The target is a DjlA N-terminal domain-containing co-chaperone protein from Bacillota, possibly a single domain of it: MFLNMLNERESKDFLELALIAMNINGIIKESEKAVFQTYKMETGLQDYELVGKDYNQLVTVFQASTKKVKKAIIIELAGVLDADEEVDENERKWIEKLGIDWGFRNTEIRKMVRWVEDFNDLLKEGYEYINNR

The starting binder is an antibody Fv with a heavy chain (HC) and a light chain (LC): VH: EVQLQESGPSLVKPSQTLSLTCSVTGDSVTSTYWSWIRKFPGNKLEYMGYIKKSGSAEYHPSLKSRISITRDTSKNQYYLQLNSVTTEDTATYYCARNSFEYWGQGTSVTVSS VL: DIVLTQSPATLSVTPGDSVSLSCRASQSVLIFLHWYQQKSHESPRLLIKYVSTRESGIPSRFSGSGSGTDFTLSINSVETEDFGMYFCQQSLEEPATFGGGTKLEIK

Computed backbone of the complex, before any changes:
Amino acid sequence: MFLNMLNERESKDFLELALIAMNINGIIKESEKAVFQTYKMETGLQDYELVGKDYNQLVTVFQASTKKVKKAIIIELAGVLDADEEVDENERKWIEKLGIDWGFRNTEIRKMVRWVEDFNDLLKEGYEYINNR
Amino acid sequence: EVQLQESGPSLVKPSQTLSLTCSVTGDSVTSTYWSWIRKFPGNKLEYMGYIKKSGSAEYHPSLKSRISITRDTSKNQYYLQLNSVTTEDTATYYCARNSFEYWGQGTSVTVSS
Amino acid sequence: DIVLTQSPATLSVTPGDSVSLSCRASQSVLIFLHWYQQKSHESPRLLIKYVSTRESGIPSRFSGSGSGTDFTLSINSVETEDFGMYFCQQSLEEPATFGGGTKLEIK
């Protein structure tokens, strides 16, 4: 959705970070795999071979990115974690730590995550209108 | 601190159902994903499946036809049922929190006549 | 299923030796490779997650390296408490799978 705000290097590093986010609970789910393929399409990185950068490397390289880019990343990561079930406590703590490491206040991060959850609820309601009546 | 404890029979006859309980303290069975893993004689570990925050479960494909993982949120427990057991189901059974940072002590189960 | 092959099956050492344990995956698991220790009559204990990140409370003599298909757990200056089984595990693809283990035993 907002990945067009990232340059090519940021987009590659975002894909690496997204895989880590999806693996927080030790299992990558099919709904998350589907969202990840959408990320590859949005960034034009269908042929990019993931190299397996770790969390600390990725957090560090994004320190130089704009606040706008960092917010877009937090919103997109919250979206993949909300894909098949609500964001659990481990996932919330992970996103909050990421945002704190990038200099955001906890209240700003919580608002972004809540916005993603509300957006997905509205999208679900839209599908219910289409599919039922 | 999160603690997990398995309980159930140590001996089950072939063709019967193996039923195990995992009792969780220090966390809620609804807070995250909770898993069952088993270790066969010869030290082979096999991931069996997990129960989601919602209460639905996902299973290893080879076990899907005969496994069930459920929970009781009021007791803070989750359960393994394995139907139609054979001697090849003889193993030590572990419950574990999803990221596998917390494991139960394990319970040894022998399937024998 | 992704097969993880650990070698050697058994490694006999004297306390104070430094050792390396190998885990090879049948296809790339990127960085989604984890290491566990299991001592006799105990449950598995997570040592290292994501190739190289030590779990809280794990001594610095344990370290991990590798990527893709080839991974190594290193123990610098083995202590008597380190003897036991070591397993690798991948979390990239369902079902999650474990290696066959390496037994670290006293010479």

The site includes a helix bearing Leu19, Ile20 and Asn23, the following loop from Ile24 to Lys29, and another loop from Leu50 to Asp54. The LC faces this region, while the HC shares the first loop and reaches an acidic stretch from Asp84 to Glu91. Antibody residues are marked HC or LC and numbered sequentially along each chain; unmarked residues are the target's. All structures and outcomes here are computed, with each interface judged from a prediction rather than a measurement.

The starting design serves as the current lead. With arginine in place of HC Lys53, in CDR-H2, predicted binding is about the same. Both residues lie against Glu85 and Asp88 and hydrogen-bond to the Glu86 backbone. The mutant gives up a salt bridge to Glu91 but bonds to Glu85 through its own backbone, perhaps an even trade.

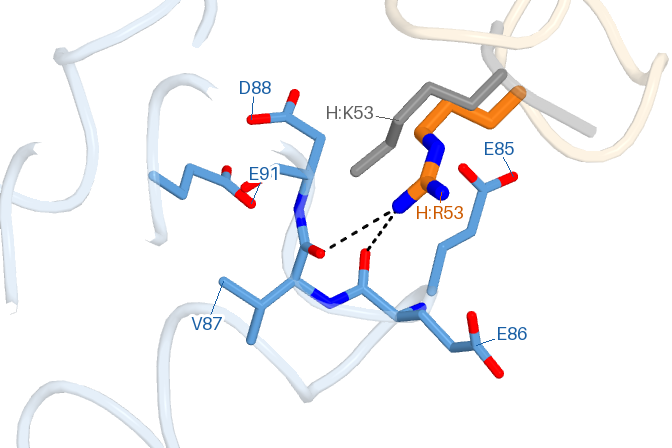
Arginine in place of HC Lys53 near Glu85, Glu86, Asp88 and Glu91, with the old side chain gray, the new one orange and target residues blue. Throughout, dashed lines are the polar contacts of just the one model drawn; a bond that most other predictions lack is treated as absent in the text.

Tryptophan in place of LC Ile31, in CDR-L1, is predicted to impair binding. Isoleucine nestles against Ile20, Gly52 and Asp54, whereas the mutant cannot be placed reliably on the target. The broad indole may be too large to sit between helix and loop.

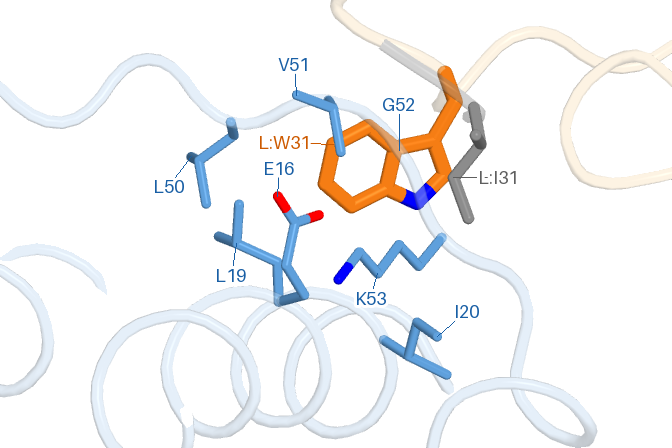
Tryptophan in place of LC Ile31, near Leu19, Ile20 and Gly52.

Next door, leucine in place of LC Phe32 makes computed binding go down. The phenyl ring covers Leu19, Ile20 and Asn23 on the helix. Leucine is also hydrophobic but has no broad, flat face, which may be why the modelled complex becomes uncertain.

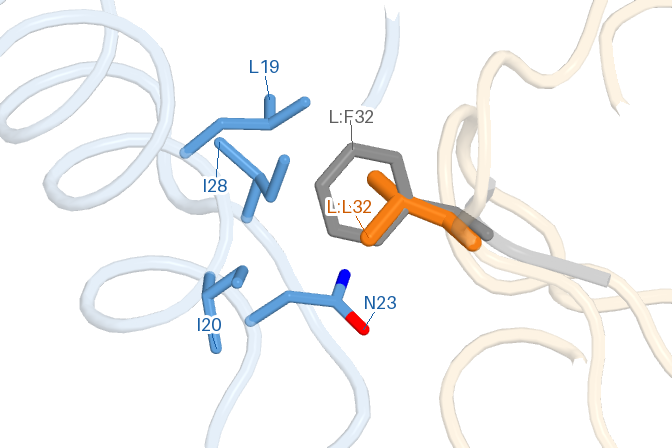
Leucine in place of LC Phe32, beside Leu19, Ile20 and Asn23.

Threonine in place of LC Phe32 scores below the current lead, again without a dependable binding position. A short, partly polar side chain would probably leave the helix's hydrophobic surface poorly covered.

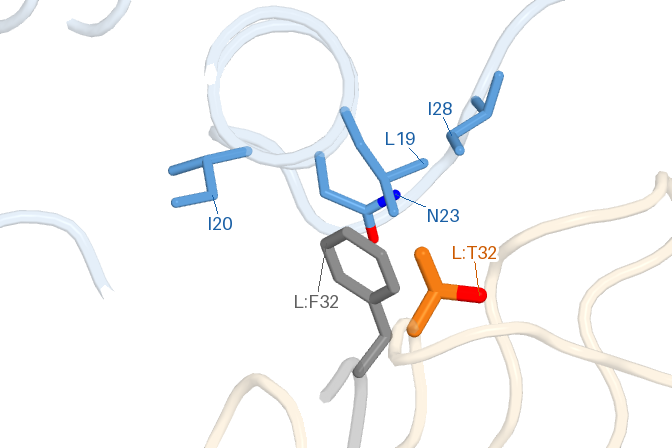
Threonine in place of LC Phe32, with Leu19, Ile20, Asn23 and Ile28.

With phenylalanine in place of LC Leu30, predicted binding is weaker. The original CDR-L1 leucine makes a nonpolar contact with Leu50. A rigid ring may fit there less easily, though the mutant's placement is too doubtful to show this.

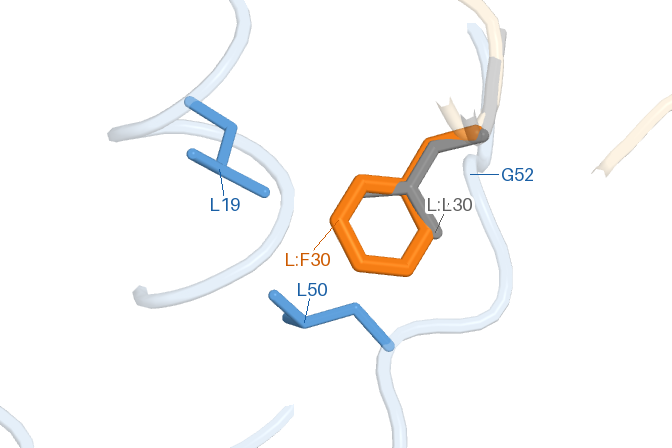
Phenylalanine in place of LC Leu30, near Leu19, Leu50 and Gly52.

Valine in place of LC Leu92, in CDR-L3, is disfavored by the calculation. The leucine only grazes Asn23 and Ile28, yet the swap leaves no trustworthy model of the complex. Such light contacts do not explain the loss.

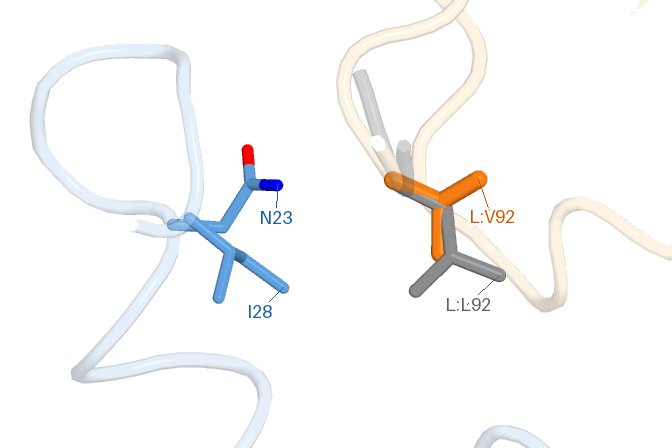
Valine in place of LC Leu92, near Asn23 and Ile28.

Putting tyrosine in place of LC Ile31 lowers computed binding. The fit against Ile20, Gly52 and Asp54 gives way to an uncertain arrangement. Together with the tryptophan mutant, this suggests little room for an aromatic ring.

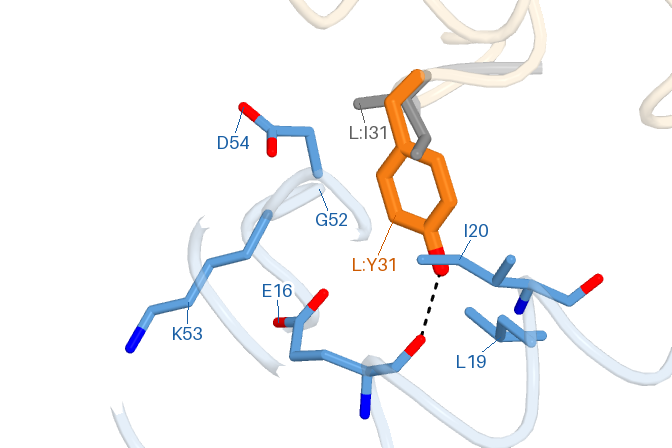
Tyrosine in place of LC Ile31, among Ile20, Gly52 and Asp54.

Asparagine in place of HC Tyr50, in CDR-H2, weakens predicted binding. Tyrosine rests its ring on Ile27, and a small polar amide is probably a poor substitute against that hydrocarbon side chain. The calculation finds no convincing placement for this mutant.

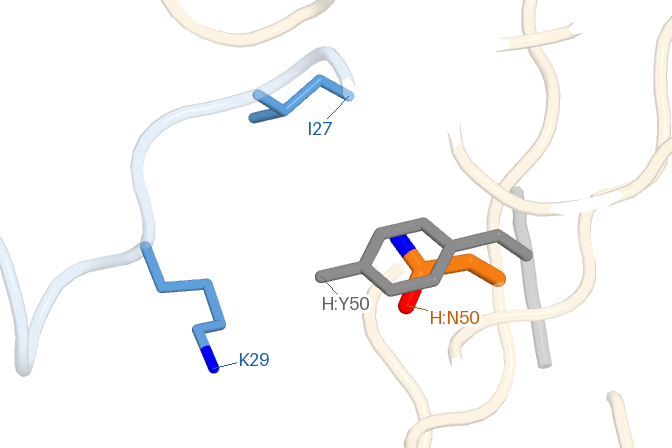
Asparagine in place of HC Tyr50, near Ile27 and Lys29.

Tyrosine in place of LC Phe32 scores below the current lead, and its binding position is unresolved. The ring that covered the helix is still present, so the added hydroxyl is the likely problem. It could crowd the site or be buried without a hydrogen-bond partner.

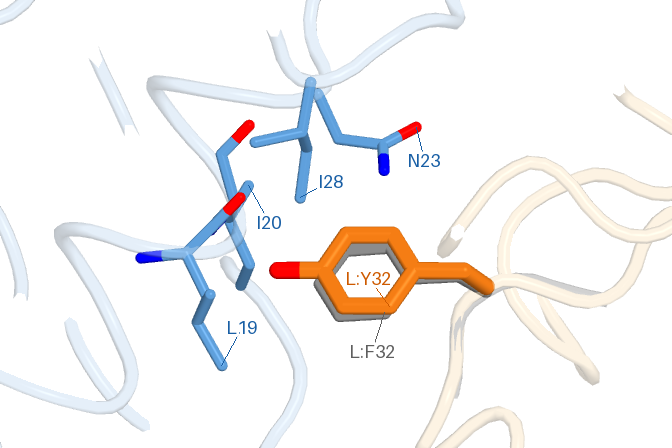
Tyrosine in place of LC Phe32, overlaid on the earlier design's pose beside Leu19, Ile20 and Asn23.

Glutamine in place of LC Glu94, in CDR-L3, is predicted to improve binding. Where glutamate leans on Ile27, glutamine hydrogen-bonds to the Ile28 backbone; elsewhere, HC Lys53 stops packing against Glu85. The amide can donate a hydrogen bond, and it removes a negative charge from beside a hydrophobic residue, so either effect could contribute. This mutant becomes the current lead.

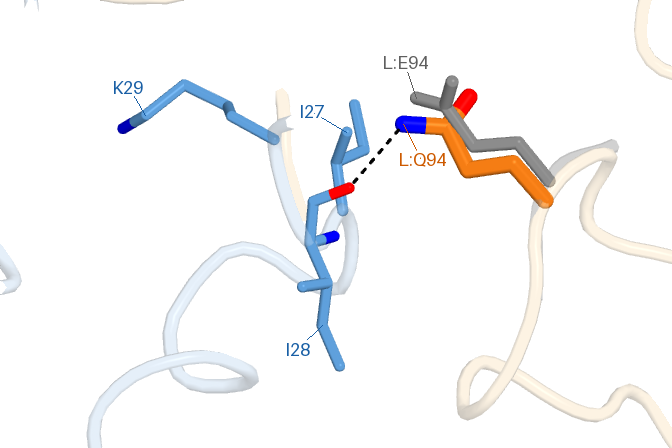
Glutamine in place of LC Glu94, beside Ile27, Ile28 and Lys29.

On this new background, tryptophan in place of LC Ile31 sends computed binding sharply down. The contacts with Ile20, Gly52 and Asp54 again yield to an unreliable model. The CDR-L3 swap apparently does nothing to make room for bulk here.

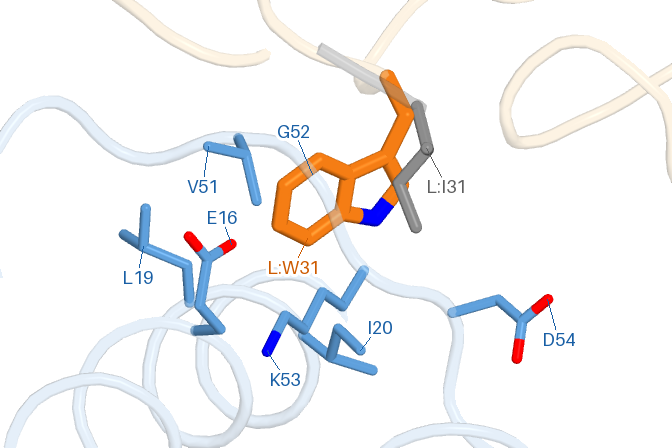
Tryptophan in place of LC Ile31, with Ile20, Gly52 and Asp54.

Revisiting arginine in place of HC Lys53 leaves predicted binding essentially level. Arginine keeps the hydrogen bond to the Glu86 backbone and the contact with Asp88. The bond from the antibody backbone to Glu85 disappears, while HC Tyr33 picks up Asn25. Either long, positive side chain seems to suit this acidic patch, and lysine stays.

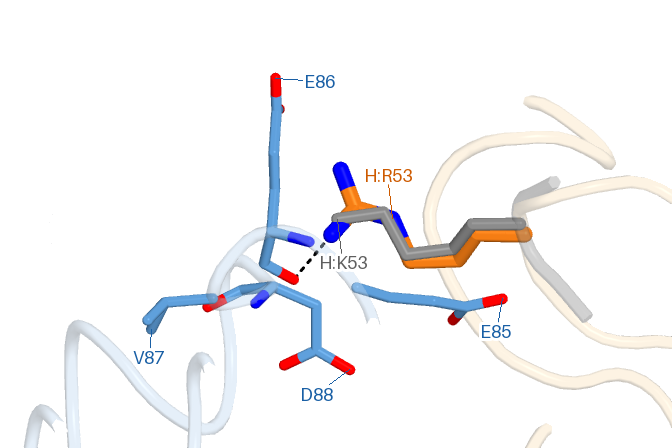
Arginine in place of HC Lys53, beside Glu85, Glu86, Val87 and Asp88.

With glutamine in place of LC Phe32, predicted binding is much weaker and the complex is poorly defined. A flexible polar side chain is unlikely to cover Leu19 and Ile20 as the ring does. The replacements at this position all point to a need for a flat, wholly nonpolar group.

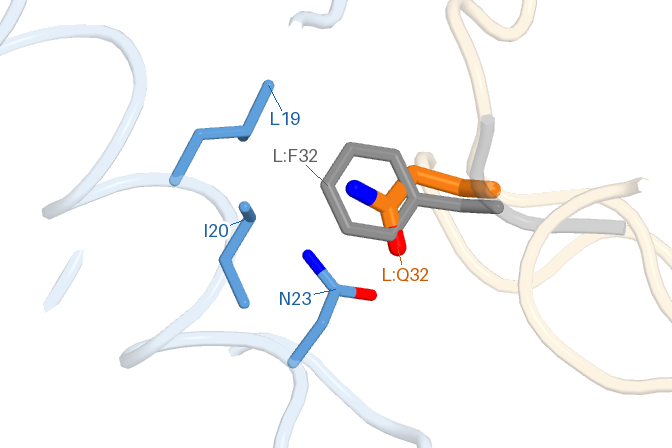
Glutamine in place of LC Phe32, near Leu19, Ile20 and Asn23.

Leucine in place of LC Gln94 scores about even with the current lead. The hydrogen bond to Ile28 is gone, and leucine merely brushes Ile27, Ile28, Glu30 and Lys33, while HC Lys53 regains its packing on Glu85. That hydrogen bond therefore looks dispensable. Shedding glutamate's charge, near Ile27 and the acidic Glu30, may better explain the earlier gain. Glutamine is retained.

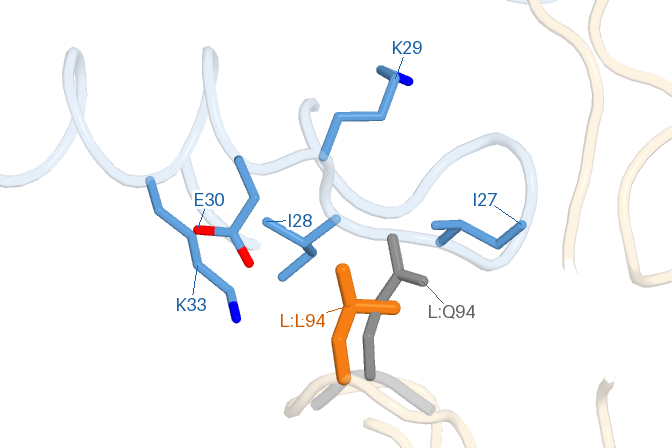
Leucine in place of LC Gln94, near Ile27, Ile28, Glu30 and Lys33.

Phenylalanine in place of HC Tyr50 is favored by the calculation. The ring keeps Ile27 and now also meets Lys29. Nearby, HC Lys52 gains contact with Lys29, and HC Tyr33 packs against Asn25 and hydrogen-bonds to Glu91. Given the asparagine result, the ring seems to be the useful part, and removing its hydroxyl may let the loop settle closer. This mutant takes over as the current lead.

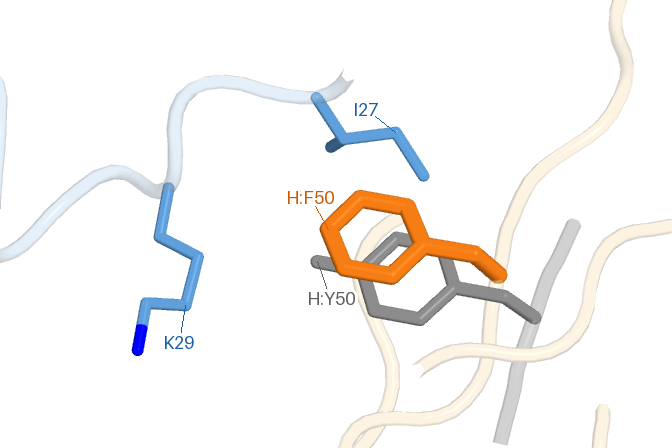
Phenylalanine in place of HC Tyr50, beside Ile27 and Lys29.

With leucine in place of LC Ala96, in CDR-L3, computed binding goes up substantially. Alanine makes no consistent contact with the target, whereas leucine reaches Ile27. It probably fills a gap and buries more hydrophobic surface, outweighing the loss of the hydrogen bond between HC Tyr33 and Glu91. The swap is kept.

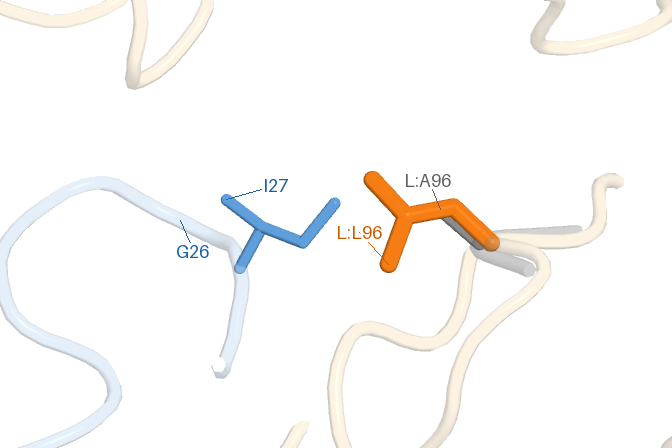
Leucine in place of LC Ala96, near Gly26 and Ile27.

The best design combines HC Phe50, LC Gln94 and LC Leu96. Its interface is confidently modelled, and its predicted binding is far stronger than the starting design's: VH: EVQLQESGPSLVKPSQTLSLTCSVTGDSVTSTYWSWIRKFPGNKLEYMGFIKKSGSAEYHPSLKSRISITRDTSKNQYYLQLNSVTTEDTATYYCARNSFEYWGQGTSVTVSS VL: DIVLTQSPATLSVTPGDSVSLSCRASQSVLIFLHWYQQKSHESPRLLIKYVSTRESGIPSRFSGSGSGTDFTLSINSVETEDFGMYFCQQSLEQPLTFGGGTKLEIK

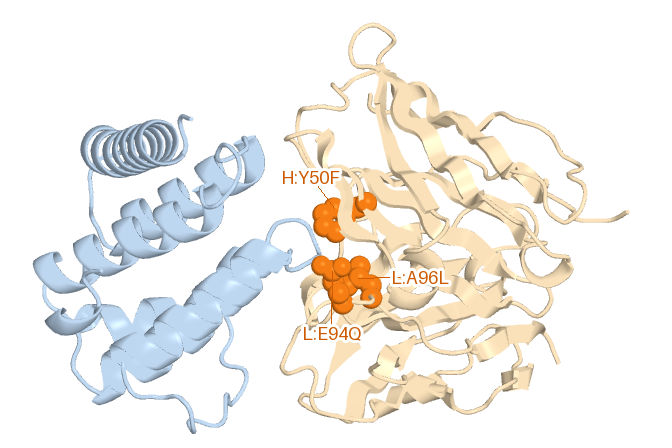
The final complex, with the target pale blue, the antibody pale orange and side chains that differ from the start as orange spheres.

The predictions favor, above all, enclosing Ile27. All the retained swaps border it, joining HC Tyr33 and HC Tyr47. They point to a plain aromatic ring at HC position 50, a hydrophobic side chain long enough to reach it at LC position 96, and an uncharged residue at LC position 94.

Along the helix and the Leu50 loop, the calculation prefers what is already there: aliphatic LC Leu30, Ile31 and Leu92, and the unsubstituted ring of LC Phe32. Polar contacts complete the modelled interface. LC Tyr50 and LC Ser91 hydrogen-bond to Asn23, and HC Lys52 and Lys53 form salt bridges with the acidic stretch, where arginine does about as well at position 53.

The swaps to avoid, on these predictions, are aromatic rings at LC positions 30 and 31, smaller or more polar residues at LC position 32, valine at LC position 92, and a small polar residue at HC position 50.